# Mutating a nanobody against a Changpingibacter yushuensis polysaccharide deacetylase family protein

Target sequence: MEQCVALTFDDGPGPYTDKLLDELATRDVHATFFVVGKNIEARGKTVKREFAEGHVVGNHSWDHADLSKLSWQGVAQEIDSTNTSLTNLGLPLPLLVRPPYGAQNPEVMAALKARGQIGTFWSIDTEDWKNRDVAQTTARALQARRGSILLMHDIQPTTVDAIPGIIDGLRQKGFTLVTVPELIGPHPETIIGMQMYSQYNVR

Starting nanobody, numbered sequentially like the target: EVQLVESGGGQVETGGSLRLSCQASGSVSSIFFMAWFRQRPGKEREFVATIAIATGYTTYGSSVKGRFTISRDNAKSTVYLQMNSLKPEDTAVYYCYAKTIRRQSWGQGTQVTVSS

Modelled complex:
């Protein structure tokens, strides 16, 4: 079986995202970024850079709302506003959406399915948003197993500082670092942590 | 893998219409959505429209919304771009795009020229 782990980053772009991209480029690692739509205006060049440098750009709602608490119209607005901001930058419609907080219900997942988009979750929460500590974030990331999807947040400077050690530690354990699409491939049922995959009609 | 072939480009007067076609072949059942992009002279490539293949859901770039319509014919594995009320600013090479889980495919492009 493939020894692959996916690095993912929520809530960007933020002030530390360009530094993160430098660290990833230096180490020849491609990752997956779930961007918050309201952050795109100030840092659209950073989002273009994510795409141009081979990373995957996904949708993390417009303003980080709990989608499971919104009306049908509210869910659509959160998803569509960010999709539109990304396509206005010249990016393709994102394949992947990560609901904030992992909060979903049948209506949220139906909205993704209607758009041809895939809900993406995680298997390892580094809790970087809470611990805000390089060593603790690193220790949690190094618990990764084959097929793990790591949750991190590039708006946290301690997360970005932890990335070199995380990459080195995972590679030393024999893992190849990949994007979420590379991890799930044509057999999405084999992916640990992507529980709401396959909410689409085309197979 | 997926191959894309565009057609329907050409020259048209301001205010006129054109219809672009993009036929997909190969692993067409794996396509989540197809899209049109364009590259105007001296500009970066920009998004024009997308359609989700299974559901028909569409999204448009702000500069073309209300004037362009993307549609599909799944039996022919083809998407269309109906371009109405054309302006000189719409002059560009138009590219077809398809997205599967792991891959994206681009057509070779078709030239659209809108004369004053």
């Amino acid at each position: 079986m493939e020894q692959c782990v996916a690095l993912t980053f929520d809530d960007g772009p933020g002030p530390y995202t360009d530094k993160l991209l430098d660290e990833l480029a230096t180490r020849d690692v491609h990752a997956t970024f779930f961007v918050v739509g309201k952050n795109i205006e100030a840092r659209g060049k950073t989002v273009k850079r994510e795409f141009a440098e081979g990373h995957v750009v996904g949708n993390h709602s417009w303003d980080h709302a709990d989608l499971s608490k919104l009306s049908w119209q509210g869910v659509a607005q959160e998803i569509d506003s960010t999709n539109t901001s990304l396509t206005n930058l010249g990016l393709p419609l994102p394949l992947l959406v990560r609901p904030p907080y992992g909060a979903q219900n049948p209506e949220v997942m139906a909205a993704l399915k209607a758009r041809g988009q895939i809900g993406t979750f995680w298997s390892i929460d580094t809790e970087d948003w809470k611990n805000r500590d390089v060593a603790q974030t690193t220790a949690r990331a190094l618990q990764a197993r084959r097929g793990s999807i790591l949750l991190m947040h590039d708006i946290q400077p301690t997360t970005v500082d932890a990335i070199p050690g995380i990459i080195d530690g995972l590679r030393q354990k024999g893992f190849t670092l990949v994007t979420v699409p590379e991890l799930i491939g044509p057999h999405p049922e084999t992916i640990i942590g992507m529980q709401m995959y396959s909410q689409y009609n085309v197979r | 893998e997926v191959q894309l072939v565009e057609s329907g480009g050409g020259q048209v007067e301001t205010g006129g219409s054109l219809r672009l076609s993009c036929q997909a072949s190969g692993s067409v059942s794996s396509i989540f959505f197809m899209a049109w992009f364009r590259q105007r002279p001296g500009k970066e490539r920009e998004f024009v429209a997308t359609i989700a293949i299974a559901t028909g859901y569409t999204t448009y770039g702000s500069s073309v919304k209300g004037r362009f319509t993307i549609s599909r014919d799944n039996a022919k594995s083809t998407v269309y771009l109906q371009m109405n009320s054309l302006k000189p600013e719409d002059t560009a090479v138009y590219y077809c795009y398809a997205k599967t889980i792991r891959r994206q495919s681009w057509g070779q492009g078709t030239q659209v020229t809108v004369s004053s």

Every structure and effect on binding described here came from computation, not experiment.

## CDR2 and CDR3 against target R115 and L95

The first variant changed Y to D at position 57 of the binder's CDR2. Y57 had hydrogen bonded to target D80 and R115 and rested against A114 and R115. This variant was predicted to bind far less tightly than the running best, the starting design, which stayed in place. No reliable pose emerged, but aspartate probably lacked the ring's reach and put negative charge near D80.

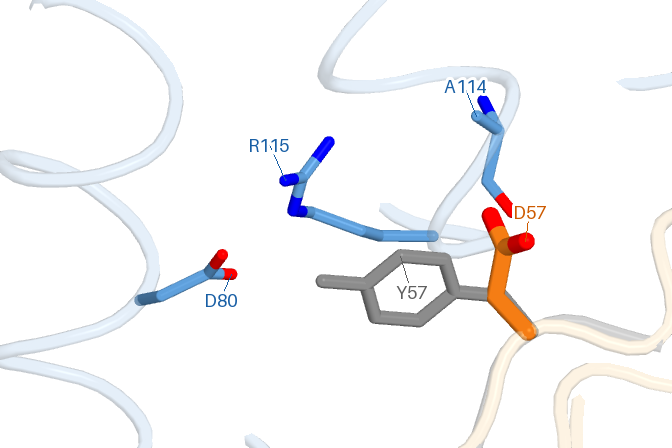
Y to D at position 57, overlaid on the earlier pose near D80, A114 and R115, with the old side chain gray, the new one orange and target residues blue. Dashes in these pictures mark polar contacts in a single prediction; the discussion ignores those that don't recur across predictions.

Next came K to L at position 99 in CDR3, where the lysine had lain against target L95. When this was applied, predicted binding weakened sharply. The binder could not be placed with confidence. Leucine might seem a natural partner for L95, but the position may need a longer, flexible chain or a positive charge.

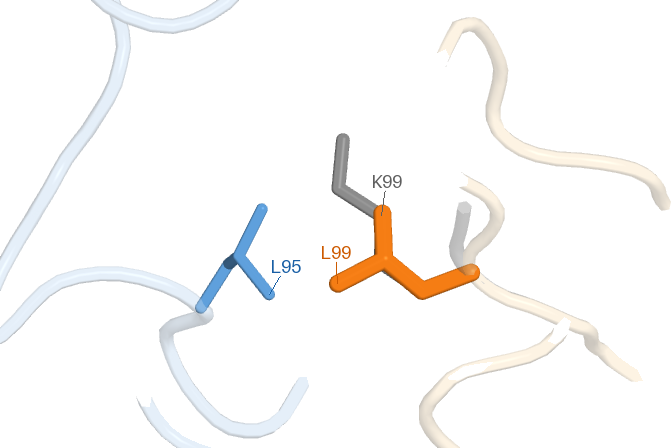
K to L at position 99, overlaid on the earlier pose beside target L95.

## CDR1 and CDR3 along the target's loops

One variant paired F to L at position 33 with R to K at position 102. F33, in CDR1, had touched target L93, while R102, in CDR3, had touched G185. With both mutations, the complex was expected to form much less readily. Its geometry was uncertain, and neither substitution could be blamed individually.

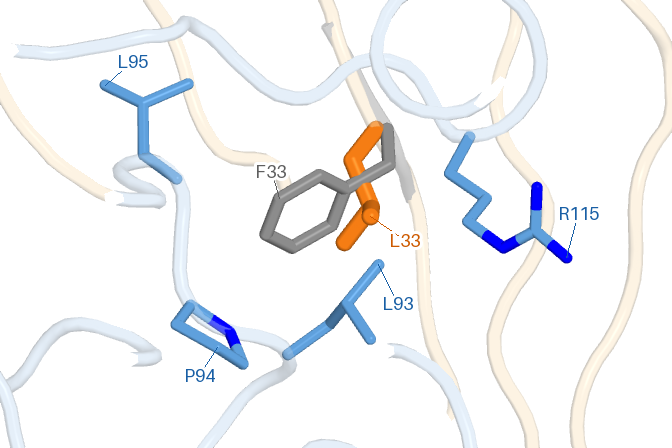
F to L at position 33, overlaid on the earlier pose near target L93, P94, L95 and R115.

F to Y at position 33 added only a hydroxyl to the ring that met target L93. With it, the modelled binder held the target far less firmly. There was no dependable pose to inspect, though the longer ring system may have been too much for the space.

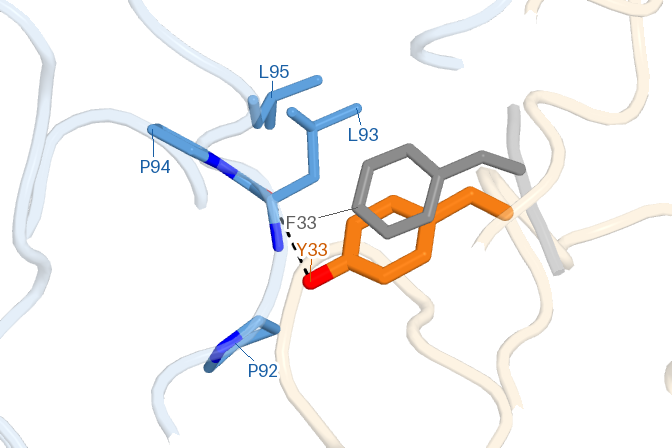
F to Y at position 33, with target P92, L93, P94 and L95.

F to M at position 33 was then combined with I to N at position 101, replacing the binder's contacts with target L93 and with I184 and G185, respectively. Predicted affinity fell steeply relative to the running best. No clear binding mode was found. Putting a polar amide against greasy I184 could have hurt, as could losing the ring at 33.

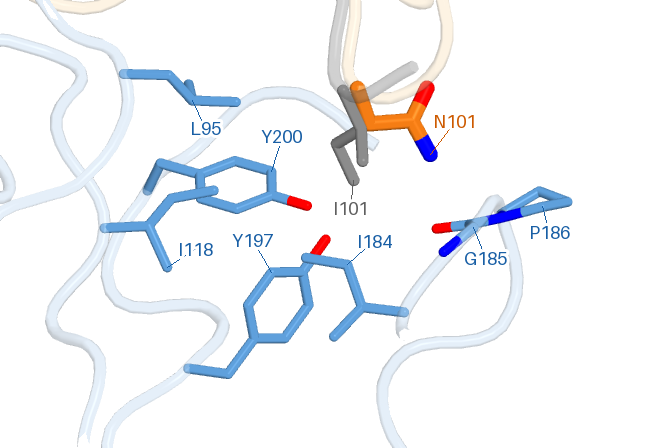
I to N at position 101, overlaid on the earlier pose near target L95, I118, I184 and G185.

S to F at position 30 altered a CDR1 residue that had made no consistent contact with the target. Under this variant, the computed interaction was disfavoured. The pose was unresolved, so contacts offered no explanation, although a bulky ring might have disturbed the shape of CDR1.

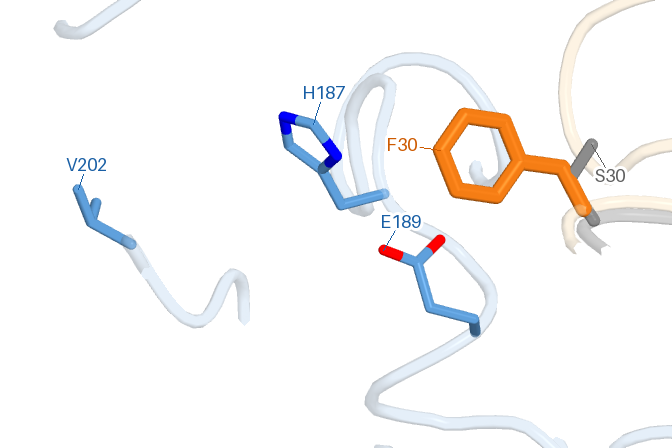
S to F at position 30, with target H187, E189 and V202.

Y to P at position 97 removed the ring that had sat against target P92 at the base of CDR3. This variant was expected to bind much less tightly than the running best. It gave no trustworthy complex. Proline lacks a backbone NH, so it may have disrupted the binder's strand as well as giving up the contact.

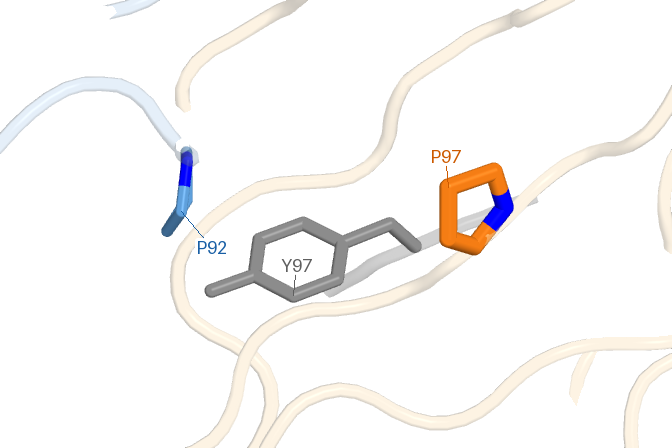
Y to P at position 97, beside target P92.

Another variant carried F to S at position 32 and Q to F at position 104. Binder F32 had covered target L95 and I118, whereas Q104 had only grazed F51 and P92. When both were applied, predicted binding weakened greatly. The arrangement was uncertain. Serine plausibly left that hydrophobic patch uncovered, but the two effects could not be separated.

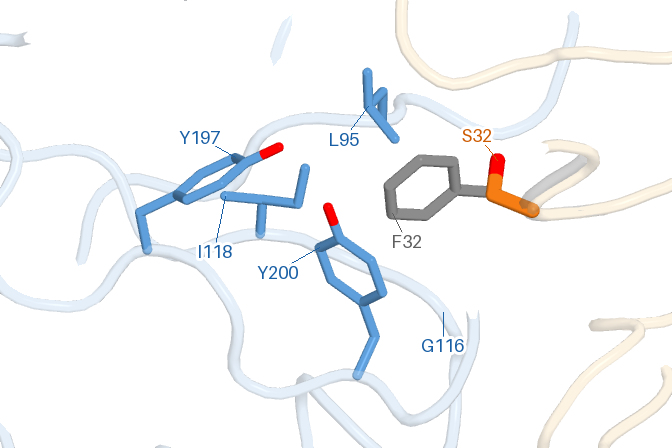
F to S at position 32, overlaid on the earlier pose near target L95, G116 and I118.

## CDR1 and CDR2 around target L93 and A114

F to W at position 33 came together with T to I at position 55. F33 had leaned on target L93, and T55 had touched A114 and hydrogen bonded to its backbone. After these mutations, the complex was predicted to form far less readily. No pose was convincing. Isoleucine has no hydroxyl to offer that backbone, and tryptophan may have been too large.

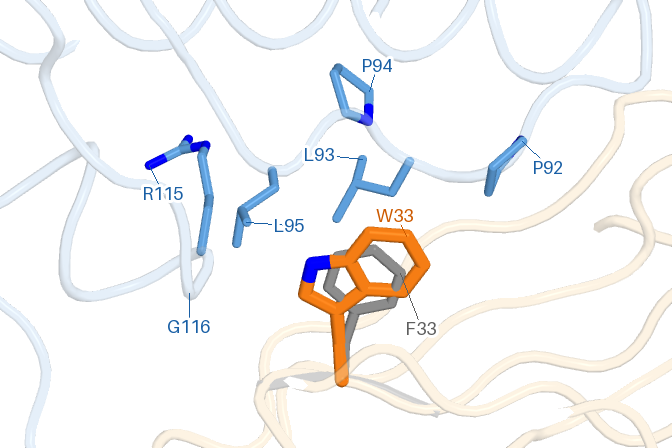
F to W at position 33, overlaid on the earlier pose near target L93, L95, R115 and G116.

Y to E at position 57 again replaced the tyrosine that had bridged target D80 and R115. With glutamate there, the binder held the target much less firmly in the prediction. It could not be positioned reliably. Both acids had now fared badly, suggesting that a possible salt bridge to R115 was no substitute for a neutral ring next to D80.

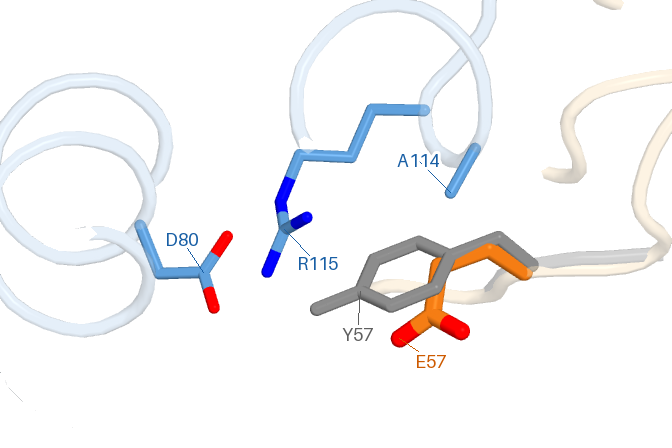
Y to E at position 57, overlaid on the earlier pose near target D80, A114 and R115.

F to W at position 33 was also tried alone, enlarging the ring against target L93. Computed affinity decreased relative to the running best. The pose remained unclear, with crowding a possible cause. The drop was smaller than with isoleucine also at 55, which suggested that replacing T55 had carried its own cost.

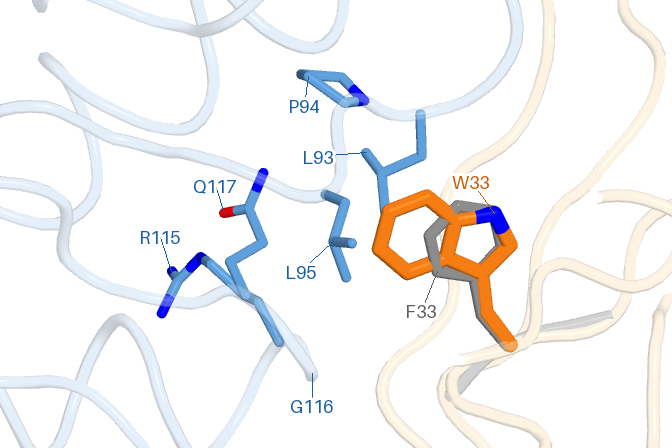
F to W at position 33, overlaid on the earlier pose near target L93, L95, R115 and G116.

S to Q at position 30, where serine had no lasting target contact, was paired with F to L at position 33, opposite target L93. Under this variant, the interaction was predicted to be strongly disfavoured. No settled complex emerged. Both variants with L33 had suffered, hinting that a flat ring mattered, though leucine was never tested alone.

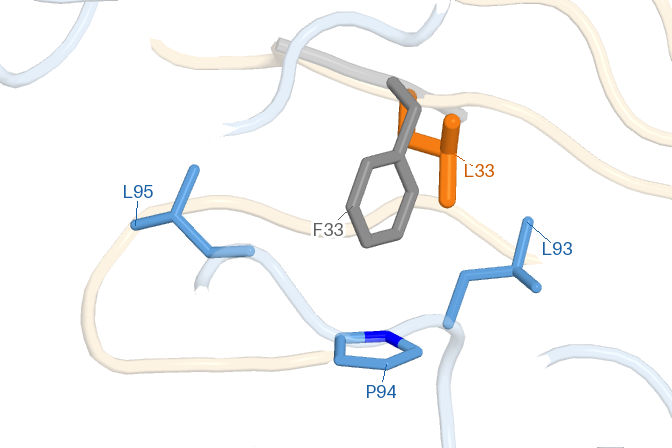
F to L at position 33, with target L93, P94 and L95.

F to M at position 33 returned alongside T to W at position 55, replacing the residues that had met target L93 and A114. This variant was predicted to bind far less tightly than the running best. Its placement was doubtful. Like isoleucine, tryptophan removed the hydroxyl at 55, though M33 may have shared the blame.

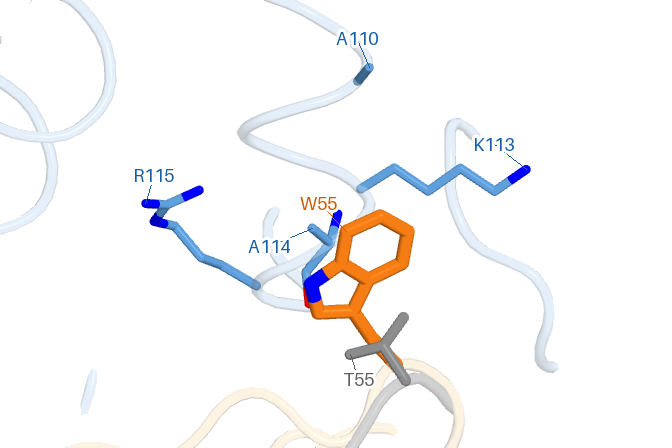
T to W at position 55, overlaid on the earlier pose near target K113, A114 and R115.

T to M at position 50 lengthened a CDR2 residue that had only brushed target L93. When it was applied, modelled binding weakened severely, leaving the starting design still the running best. Without a credible pose, I could only guess that methionine crowded L93 or neighbouring binder residues.

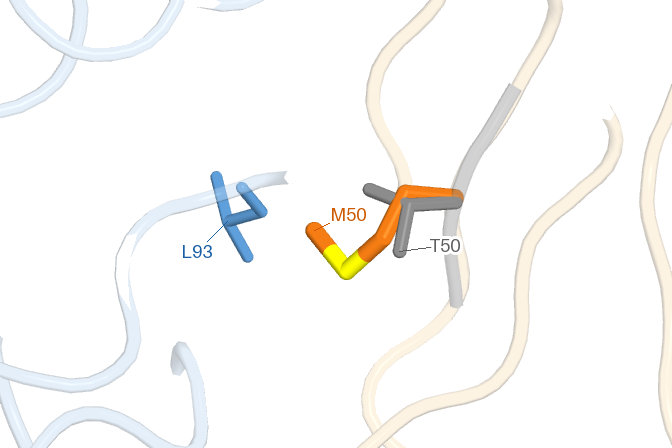
T to M at position 50, overlaid on the earlier pose beside target L93.

## CDR1 and CDR3 around target L95

F to H at position 33 was combined with K to R at position 99. The old residues had contacted target L93 and L95, respectively. With these mutations, the complex was expected to form much more readily, and this variant became the running best.

H33 kept the L93 contact and added hydrogen bonds to the backbone of target R115 and G116. R99 only skimmed L95 and P181. Elsewhere, binder F32 gained contact with target I191 and I192, while R102 lost G185. Histidine's compact ring may have supplied a fit and polar geometry that L, M, Y and W could not. Arginine, unlike leucine, kept position 99 long and positive. Neither mutation was tested alone, so the gain belonged to the pair.

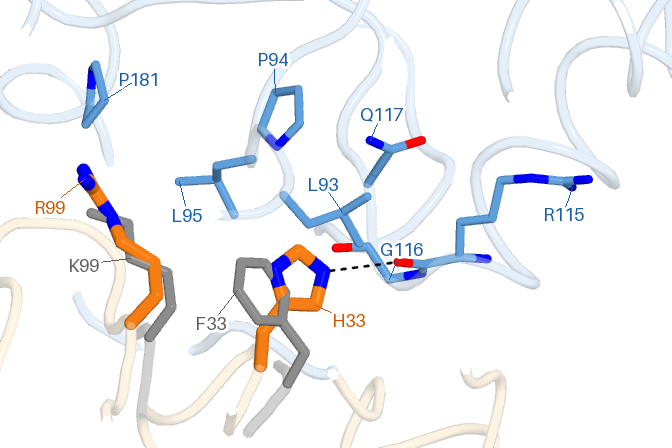
F to H at position 33 and K to R at position 99, with target L93, L95, R115, G116 and P181.

On that background came F to M at position 32, where the ring had touched target L95, I118, I191 and I192. With methionine, the binder was predicted to hold the target more firmly, making this the running best.

M32 retained L95 and I118 and picked up G116, but gave up I191 and I192. Binder R99 settled against L95 and R102 regained G185, while I101 lost contact with P181 and R102 lost a hydrogen bond to the E182 backbone. Given these trade-offs, the contacts did not fully explain the gain. Methionine probably stayed hydrophobic enough, unlike serine, while flexing to fit better.

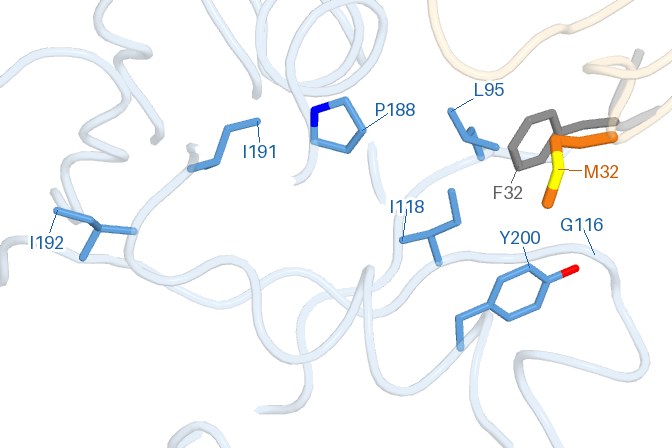
F to M at position 32, with target L95, G116, I118, I191 and I192.

## The whole interface

The best design overall carried M32, H33 and R99. It had a confidently modelled interface and was predicted to bind far better than the start.

Its sequence: EVQLVESGGGQVETGGSLRLSCQASGSVSSIMHMAWFRQRPGKEREFVATIAIATGYTTYGSSVKGRFTISRDNAKSTVYLQMNSLKPEDTAVYYCYARTIRRQSWGQGTQVTVSS

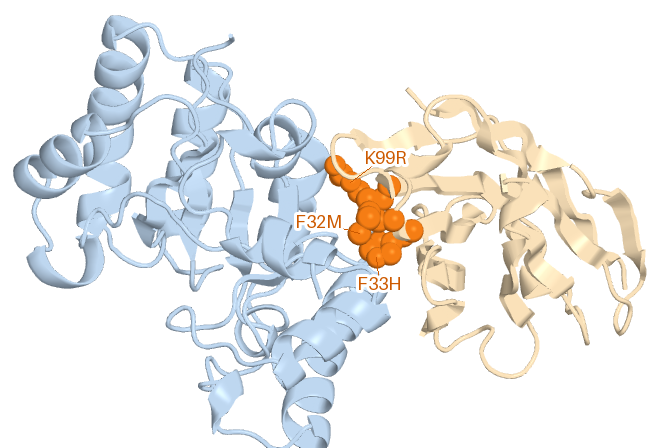
The whole final complex, with the target pale blue, the binder pale orange and the side chains that differ from the start as orange spheres.

For this target, the predictions favoured hydrophobic cover over the loops plus hydrogen bonds around A114 to G116. On the binder, that meant flexible, nonpolar M32 against target L95 and I118, and compact, polar H33 against L93 and the R115 and G116 backbone, together with long, positive R99 along L95 and P181.

They also favoured keeping binder Y57 for target D80 and R115, Y97 for P92, a small T50 beside L93 and probably T55's hydroxyl for A114. I101 and R102 covered target I184 to P186, though neither was mutated alone. The untested framework contacts were F37 with target L91 and P92, F47 with T87, and E44's salt bridge with K48.

The predictions argued against acids at 57, proline at 97, leucine at 99, methionine at 50, phenylalanine at 30 and rings larger than phenylalanine at 33. From paired mutations only, they also cautioned against L or M at 33, serine at 32, asparagine at 101 and bulky hydrophobic residues at 55.